The target was a transcriptional regulator from Bacillota, or possibly one domain of it, and the binder was a nanobody. The site posed a mixed chemical problem. Much of it was greasy helix surface, rich in leucine, isoleucine and alanine, which favors nonpolar or aromatic side chains and gives polar ones little in return. Set into that surface were acidic side chains and exposed stretches of backbone, which call for hydrogen bonds or positive charge. A binder therefore had to cover the greasy parts without leaving the polar parts unanswered. Every structure and every effect described here was computed from models, and none has been checked by experiment.

Residues were numbered sequentially along each chain, so the nanobody numbers do not follow an antibody numbering scheme.

Target sequence: MYNRIKDLCEKKGLNGKEFGALLGLKKSPLTDWKNEKAKPTVEQVIAMCDIFATTAEYIIFGKECTELSKEENSIIMAYRKADPAIQQATKKLLDIPEITSQRVEGEELSSSRTG

Starting nanobody sequence: QVQLVESGGGLVQPGGSLRLSCAASGSIFGINVMGWYRQAPGKQRELVAHIYSRYVGLYADSVKGRFTISRDNAKNTVYLQMNSLKPEDTAVYYCNEIELYDDYYSGGGSRLYYSWGQGTQVTVSS

Computed backbone of the complex, before any changes:
Amino acid sequence: MYNRIKDLCEKKGLNGKEFGALLGLKKSPLTDWKNEKAKPTVEQVIAMCDIFATTAEYIIFGKECTELSKEENSIIMAYRKADPAIQQATKKLLDIPEITSQRVEGEELSSSRTG
Amino acid sequence: QVQLVESGGGLVQPGGSLRLSCAASGSIFGINVMGWYRQAPGKQRELVAHIYSRYVGLYADSVKGRFTISRDNAKNTVYLQMNSLKPEDTAVYYCNEIELYDDYYSGGGSRLYYSWGQGTQVTVSS
């Protein structure tokens, strides 16, 4: 957790005092977090998600979200707006299983790991 | 440049409630940290609360459980609901905004800019 927070600060060019100020602190929390004398609170983790435009999963666990391409986003948005009949036809065309069963096709489905 | 206008201060008895408002105007874009600070006579300005775009508040220990910070992004307004007021809460309350800017001309890091309101007086006295 500390190393990821430190890396995020460096990418933004924030020194520890500036980072502390964004959290409403008079001084940097980074030394205490590095030395495990304190841990970020849940509220501080949520605030860091806003400050760094990242997720709690990344800060806490180091898990990165997979982003969709512009084309993939467009397909999803079109599907959401389509009539149920078109949605059903699209799922059949793409060989997408119903709720009770799934087909997992190799590496493609595992590379879609967030969502 | 951000302009901040506070309102809602006044005189209240101990145990009473007040709601402060801070209307923000000017060039506010994206994620900005907003909040409230207070300064009692002869004391340094101290944090009361910060609020972030996900509506999470960070509070000074002295006000936790009694004060609630909230925001209405449609109105560009931040609120401080103050309950169970005590005489030691007597101070001038300042709205603030902290902006993080990238220095794109130098390719350097980010810079912090602070904006402050003029303050609103809160007096808790019987």

In the starting model, the second binding loop (CDR2) did most of the work. The side chain of binder Y52 hydrogen-bonded to the backbone of target L22 and lay against A47, D50 and I51. Binder S53 and R54 both engaged target D50, R54 through a salt bridge as well as its backbone. Binder V56 and L58 covered the neighboring surface around target E43. From the third loop (CDR3), L100 and L112 reached target L14, E18 and L22, while S110 bonded to the backbone of K12.

### Mutant 1: S53L + L58I

Binding of this nanobody to the target, given S53L + L58I, was predicted to stay level. Both edits lay in CDR2. S53 had bonded to target D50 through its backbone and its side chain; L53 kept only the backbone bond. I58 still covered target E43 and Q44 but lost L23. Elsewhere, binder H50 gained a bond to the L22 backbone, and I98 and L112 gained nonpolar contacts. These gains may have offset the losses, since leucine and isoleucine are similarly greasy and the D50 bond partly survived. The parent sequence was unchanged.

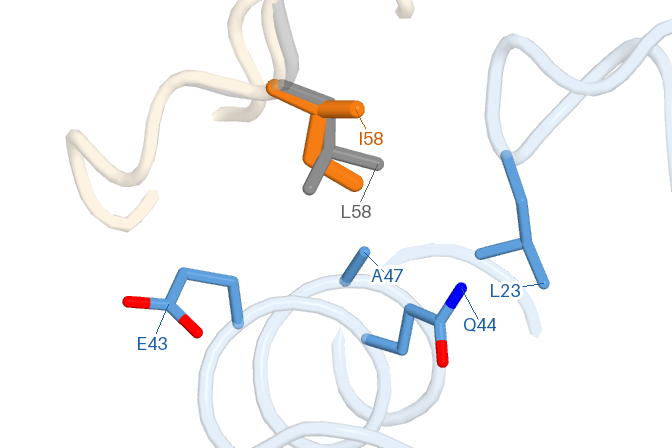
L58I near target L23, E43, Q44 and A47, with the old side chain in gray, the new one in orange and the target's residues in blue. These views use one predicted model apiece and draw its polar contacts as dashes; some don't hold up in repeat predictions, and the text doesn't count them.

### Mutant 2: Y55G + V56A

Due to Y55G + V56A, the interaction was predicted to be reinforced, by a plain margin. Both positions were in CDR2. Y55 had made no steady contact with the target, and neither did G55. V56 had lain against target E43, I46 and A47, whereas the smaller A56 touched only I46. The side chain of binder H50 also moved its hydrogen bond from the backbone of G24 to that of L22. Direct contacts shrank overall, so they do not explain the gain, and the two edits were not separated. This mutant became the new parent sequence.

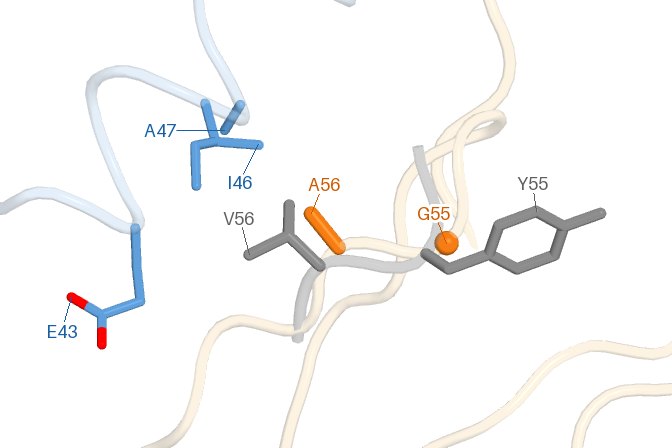
Y55G and V56A beside target E43, I46 and A47.

### Mutant 3: I31F + R54H

The I31F + R54H mutant was built from the parent sequence. Toward the target, it was predicted to be neither stronger nor weaker. In the first loop (CDR1), I31 had rested on target I51; F31 covered both D50 and I51. In CDR2, R54 had held D50 through a backbone hydrogen bond. H54 lost that bond, but its side chain bonded to the backbone of I46 and lay against I46 and D50. Binder A56 let go of I46. The broader aromatic ring at 31 may have balanced losses elsewhere, though the pair cannot be disentangled. Neither edit was carried forward.

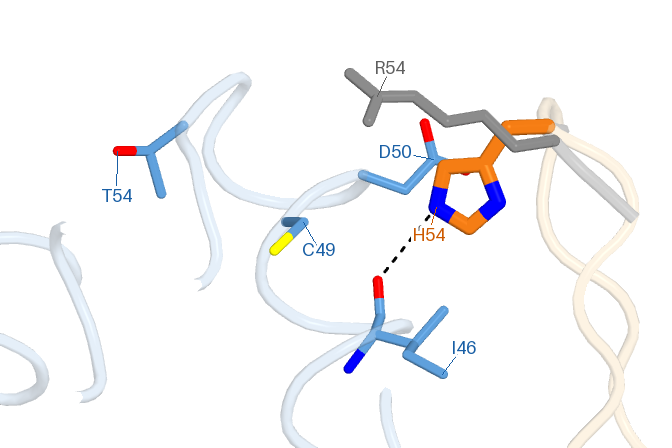
R54H near target I46, C49, D50 and T54.

### Mutant 4: I31Y + Y114W

Here is the takeaway for I31Y + Y114W: binding was predicted to improve plainly. I31, in CDR1, had touched only target I51. Y31 covered I51 and D50 and also hydrogen-bonded to D50. In CDR3, Y114 had made only marginal contact with target A21, while W114 settled firmly against it. Binder A56 lost its contact with I46. A likely reason is that tyrosine offers both an aromatic face and a polar hydroxyl to a spot where a greasy residue adjoins an acid. How much the tryptophan added was left open. Both edits entered the parent sequence.

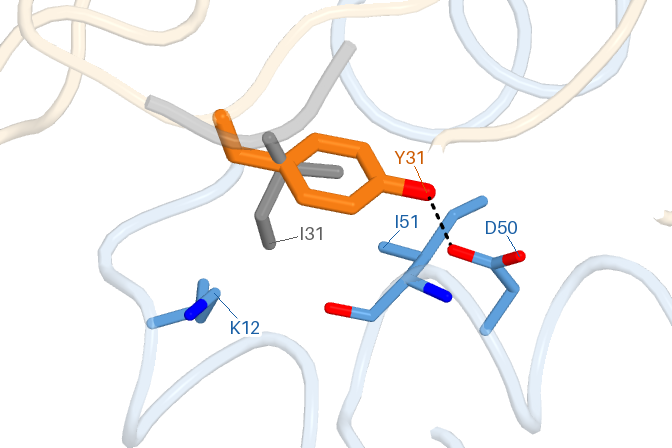
I31Y near target K12, D50 and I51.

### Mutant 5: Y52K

Binding of this nanobody to the target, given Y52K, was predicted to drop by a large margin. Y52 sat centrally in CDR2, its side chain bonded to the backbone of target L22 and resting on A47, D50 and I51. For K52 the model found no placement reliable enough to read new contacts from. Lysine's positive charge might have been expected to suit D50, but it has no aromatic ring to cover A47 and I51, which probably mattered more. The parent sequence kept its tyrosine.

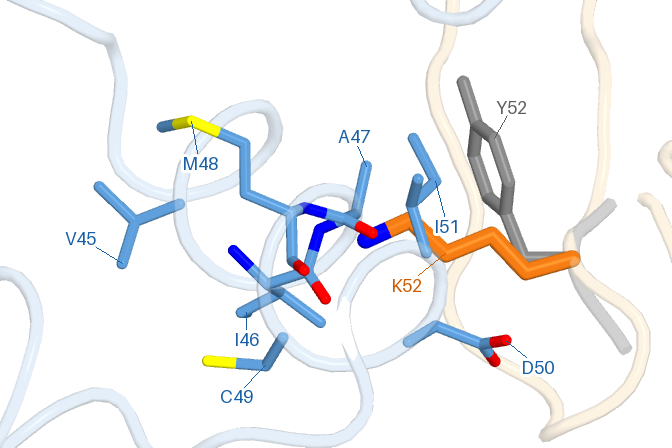
Y52K, laid onto the earlier design's placement, near target residues V45 to I51.

### Mutant 6: Y31I + W114D

Due to Y31I + W114D, the interaction was predicted to be undermined, by a plain margin. Y31 had bonded to target D50 and covered D50 and I51; I31 only grazed them. W114 had rested on target A21, and D114 made no steady contact there. Binder L100 did gain a contact with L14. Losing the hydroxyl at 31 and swapping a large aromatic for a charged side chain beside an alanine both plausibly hurt, but the two effects came together. The parent sequence stood.

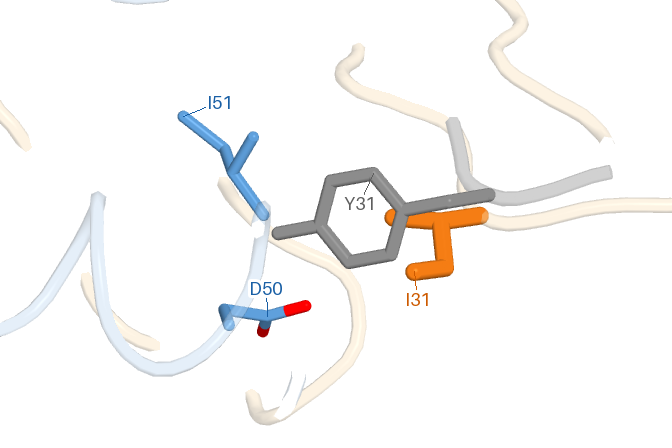
Y31I near target D50 and I51.

### Mutant 7: S53K + I98S

The S53K + I98S mutant was built from the parent sequence. Toward the target, it was predicted to be far the weaker binder. S53, in CDR2, had bonded to target D50 through its backbone, and I98, in CDR3, had rested on target L22. With both replaced, the complex could not be modelled with confidence, so no new contacts could be read. A small polar serine is a poor substitute for isoleucine against a leucine, which may account for part of the loss. The lysine is harder to explain, because its charge is opposite to that of D50. Neither edit was kept.

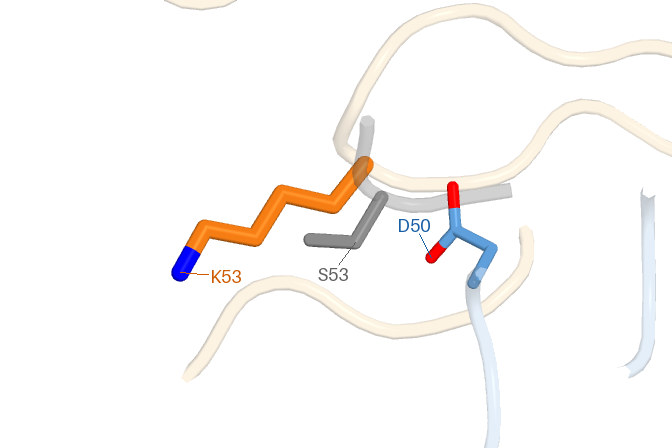
S53K, laid onto the earlier design's placement, near target D50.

### Mutant 8: Y31M + L100N

Here is the takeaway for Y31M + L100N: binding was predicted to deteriorate plainly. Y31 had bonded to target D50 and covered I51, but M31 made no steady contact with the target at all. In CDR3, L100 had only skimmed target K12 and L14, and N100 did the same. The visible loss was therefore at 31, where methionine is greasy but lacks a hydroxyl to offer D50. The edits were not tested apart, so a cost from asparagine cannot be excluded. The parent sequence was retained.

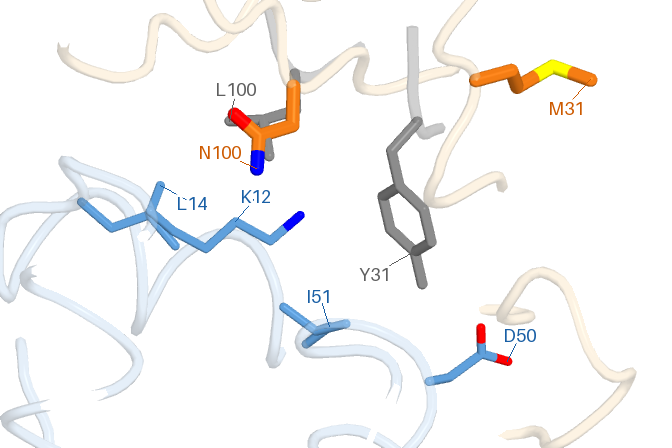
Y31M and L100N near target K12, L14, D50 and I51.

### Mutant 9: R111P

Binding of this nanobody to the target, given R111P, was predicted to rise plainly. R111, in CDR3, had made no steady contact with the target. P111 lay against target G13 and L14, and binder L100 also came to rest on L14. Next door, the side chain of S110 exchanged its bond to the K12 backbone for one to E18. Proline is compact and largely nonpolar, which probably suited this glycine–leucine surface better than a charged arginine. As the only edit, R111P can take the credit for the predicted gain, and it joined the parent sequence.

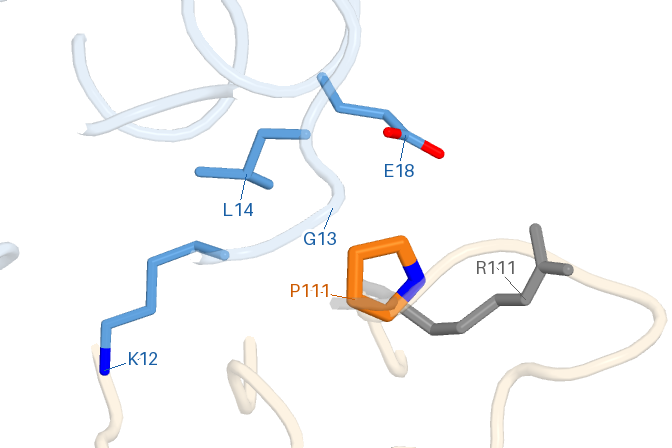
R111P near target K12, G13, L14 and E18.

### Mutant 10: V33S + R54S

Due to V33S + R54S, the interaction was predicted to be severely undermined. V33, in CDR1, had made slight contact with target L22. R54, in CDR2, had held target D50 in three ways: a backbone hydrogen bond, side-chain contact and a salt bridge. No dependable placement emerged for the mutant. Serine carries no charge and so cannot form a salt bridge with D50, which is the likeliest reason for the loss, although V33S may have contributed. The parent sequence stayed as it was.

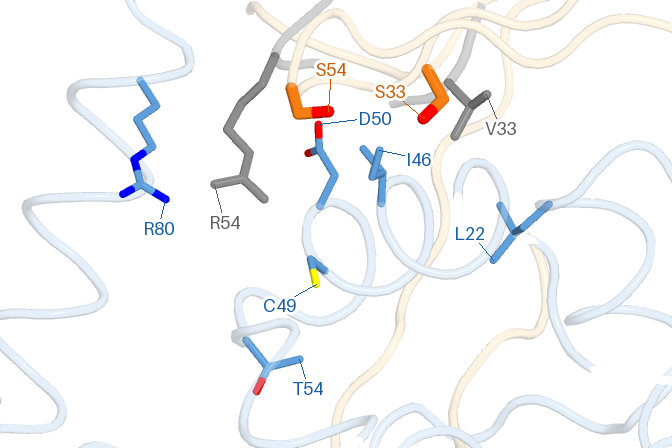
V33S and R54S, laid onto the earlier design's placement, near target L22, I46, C49, D50, T54 and R80.

### Mutant 11: G57I

The G57I mutant was built from the parent sequence. Toward the target, it was predicted to be plainly the weaker binder. G57, in CDR2, had made no steady contact, and I57 only brushed target E43. The whole nanobody shifted on the surface: binder A56 gained I46 and A47, and L58 gained L23, while L100 lost L14. On contacts alone this looks like a fair exchange, so they do not account for the result. The bulk of isoleucine in place of glycine may have forced the shift. The glycine stayed.

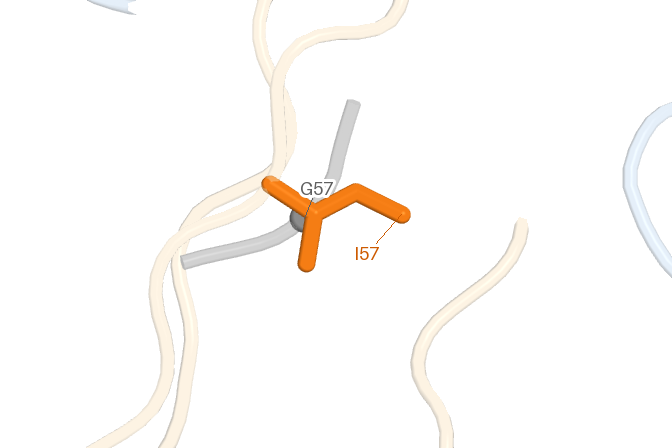
G57I, with no target residue close enough to be drawn.

### Mutant 12: Y52G + S110D

Here is the takeaway for Y52G + S110D: binding was predicted to deteriorate by a large margin. Y52 had bonded to the backbone of target L22 and covered A47, D50 and I51. S110, in CDR3, had hydrogen-bonded to target E18. The mutant complex had no trustworthy placement. Glycine has no side chain with which to replace the tyrosine's contacts, and an aspartate near E18 would set two negative charges close together. Either could have been costly, and their shares are unknown. Neither edit was adopted.

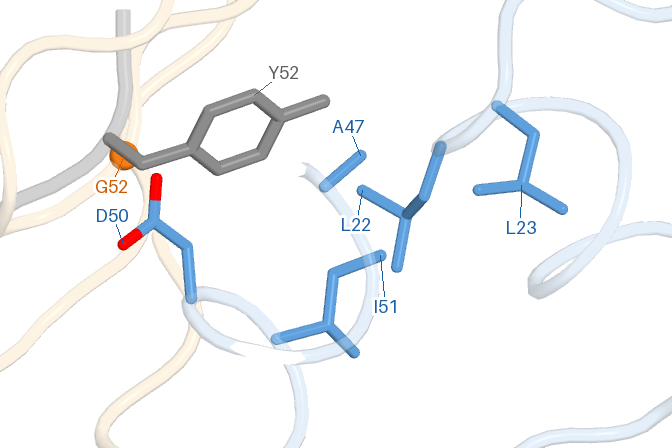
Y52G near target L22, L23, A47, D50 and I51.

### Mutant 13: Y31L

Binding of this nanobody to the target, given Y31L, was predicted to drop plainly. Here position 31 was tested alone. Y31 had bonded to target D50 and covered both D50 and I51, whereas L31 barely reached either. Leucine is greasy enough for I51 but has no polar group for D50, a likely reason for the loss. The parent sequence kept Y31.

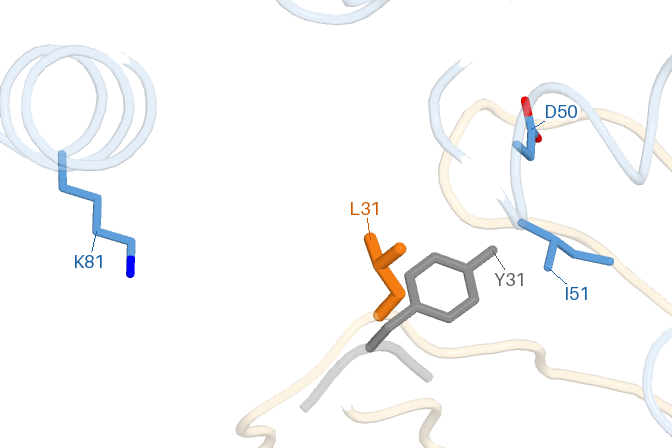
Y31L near target D50, I51 and K81.

### Mutant 14: Y31F + S110A

Due to Y31F + S110A, the interaction was predicted to be undermined, again plainly. F31 still covered target D50 and I51 but lost the hydrogen bond to D50. A110 made no steady contact, so the bond from S110 to target E18 was lost too. Both edits removed a hydroxyl facing an acidic residue, which may explain the drop, though not which loss weighed more. The parent sequence was unchanged.

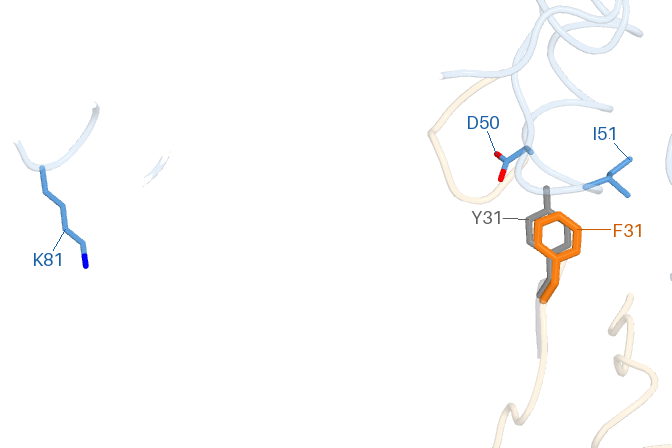
Y31F near target D50, I51 and K81.

### Mutant 15: L100W

The L100W mutant was built from the parent sequence. Toward the target, it was predicted to be plainly the weaker binder. L100, in CDR3, had rested on target L14; W100 instead lay against L22 and I51. Those are greasy partners too, so the contacts alone do not explain the loss. Tryptophan's greater size may have disturbed a region that leucine fitted. The leucine remained.

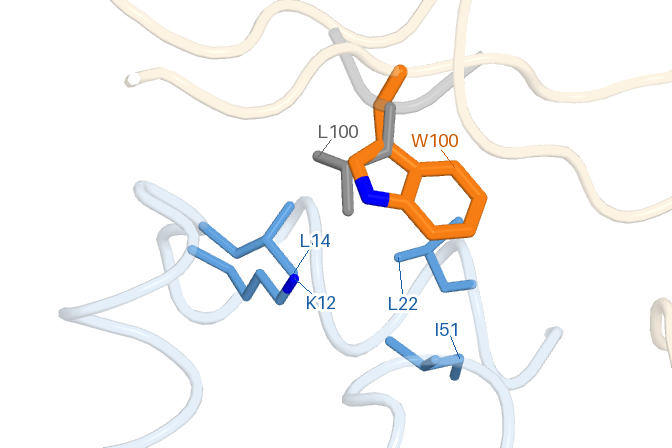
L100W near target K12, L14, L22 and I51.

### Mutant 16: Y52L + L58K

Here is the takeaway for Y52L + L58K: binding was predicted to deteriorate by a large margin. Y52 had bonded to the L22 backbone and covered target A47, D50 and I51, while L58 had lain against E43 and Q44. No placement of the mutant could be relied on. Leucine is greasy but cannot make tyrosine's hydrogen bond, a probable part of the loss. K58 might have been expected to suit the acidic E43, so its role remains unclear. Both edits were dropped.

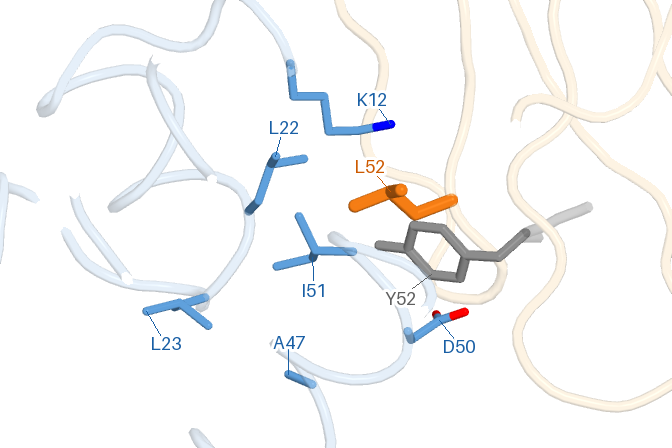
Y52L near target K12, L22, L23, A47, D50 and I51.

### Mutant 17: G30A + Y52R

Binding of this nanobody to the target, given G30A + Y52R, was predicted to drop by a large margin. G30, in CDR1, had made no steady contact with the target. Y52 had made its usual bond to the L22 backbone and covered A47, D50 and I51. The model again gave no reliable placement. Arginine could in principle answer D50, but it lacks an aromatic ring for the greasy neighbors, a reason that also fits the lysine tried there. Any effect of G30A was not isolated. The parent sequence stood.

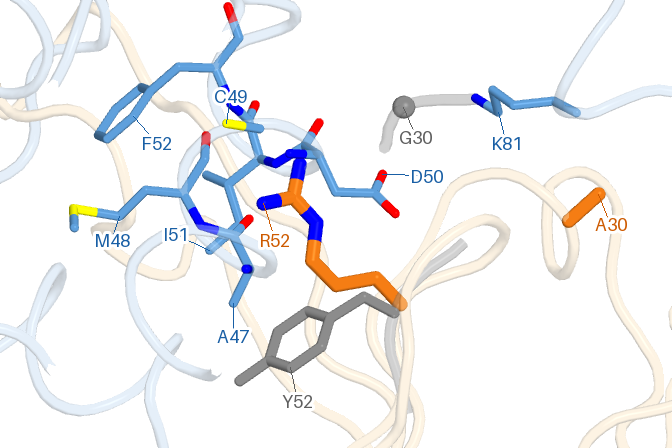
G30A and Y52R, laid onto the earlier design's placement, near target A47 to F52 and K81.

### The final sequence

The best design overall was the parent sequence left after R111P, carrying I31Y, Y55G, V56A, R111P and Y114W. It was predicted to bind far better than the starting nanobody, with its interface modelled at moderate confidence.

Final nanobody sequence: QVQLVESGGGLVQPGGSLRLSCAASGSIFGYNVMGWYRQAPGKQRELVAHIYSRGAGLYADSVKGRFTISRDNAKNTVYLQMNSLKPEDTAVYYCNEIELYDDYYSGGGSPLYWSWGQGTQVTVSS

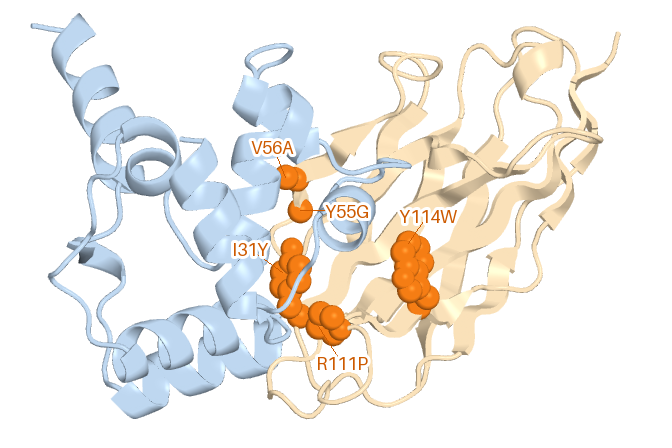
The whole final complex, with the target in pale blue, the binder in pale orange and the side chains that differ from the start as orange spheres.

### What this target wants from a binder

The predictions favor a tyrosine at binder position 52 above all. Lysine, glycine, leucine and arginine there all went with large predicted losses, and the lysine was tested alone. The need appears to be for an aromatic ring over target A47 and I51 together with a hydroxyl for the L22 backbone. Position 31 also favors tyrosine, which covers I51 and bonds to D50. Leucine was worse by itself, and isoleucine, methionine and phenylalanine were worse in company with other edits.

Target D50 is best met by several groups at once. Arginine at 54 suits its charge: serine there coincided with a large predicted loss, although histidine, in another pairing, did not. At 53, leucine was tolerated alongside L58I, while lysine appeared in a much weaker pair, so positive charge near D50 is no guarantee of success.

Around target L14, the predictions favor proline at 111 and leucine, not tryptophan, at 100. Greasy residues at 58 and 98 and tryptophan at 114 look sensible, but none was isolated. Serine at 110 can reach E18, and an acid there is best avoided. Glycine at 57 should stay, and small residues at 55 and 56 were favored as a pair. In short, the predictions favor aromatic residues with a hydroxyl where grease meets acid, compact nonpolar residues near L14, and no added bulk at position 57.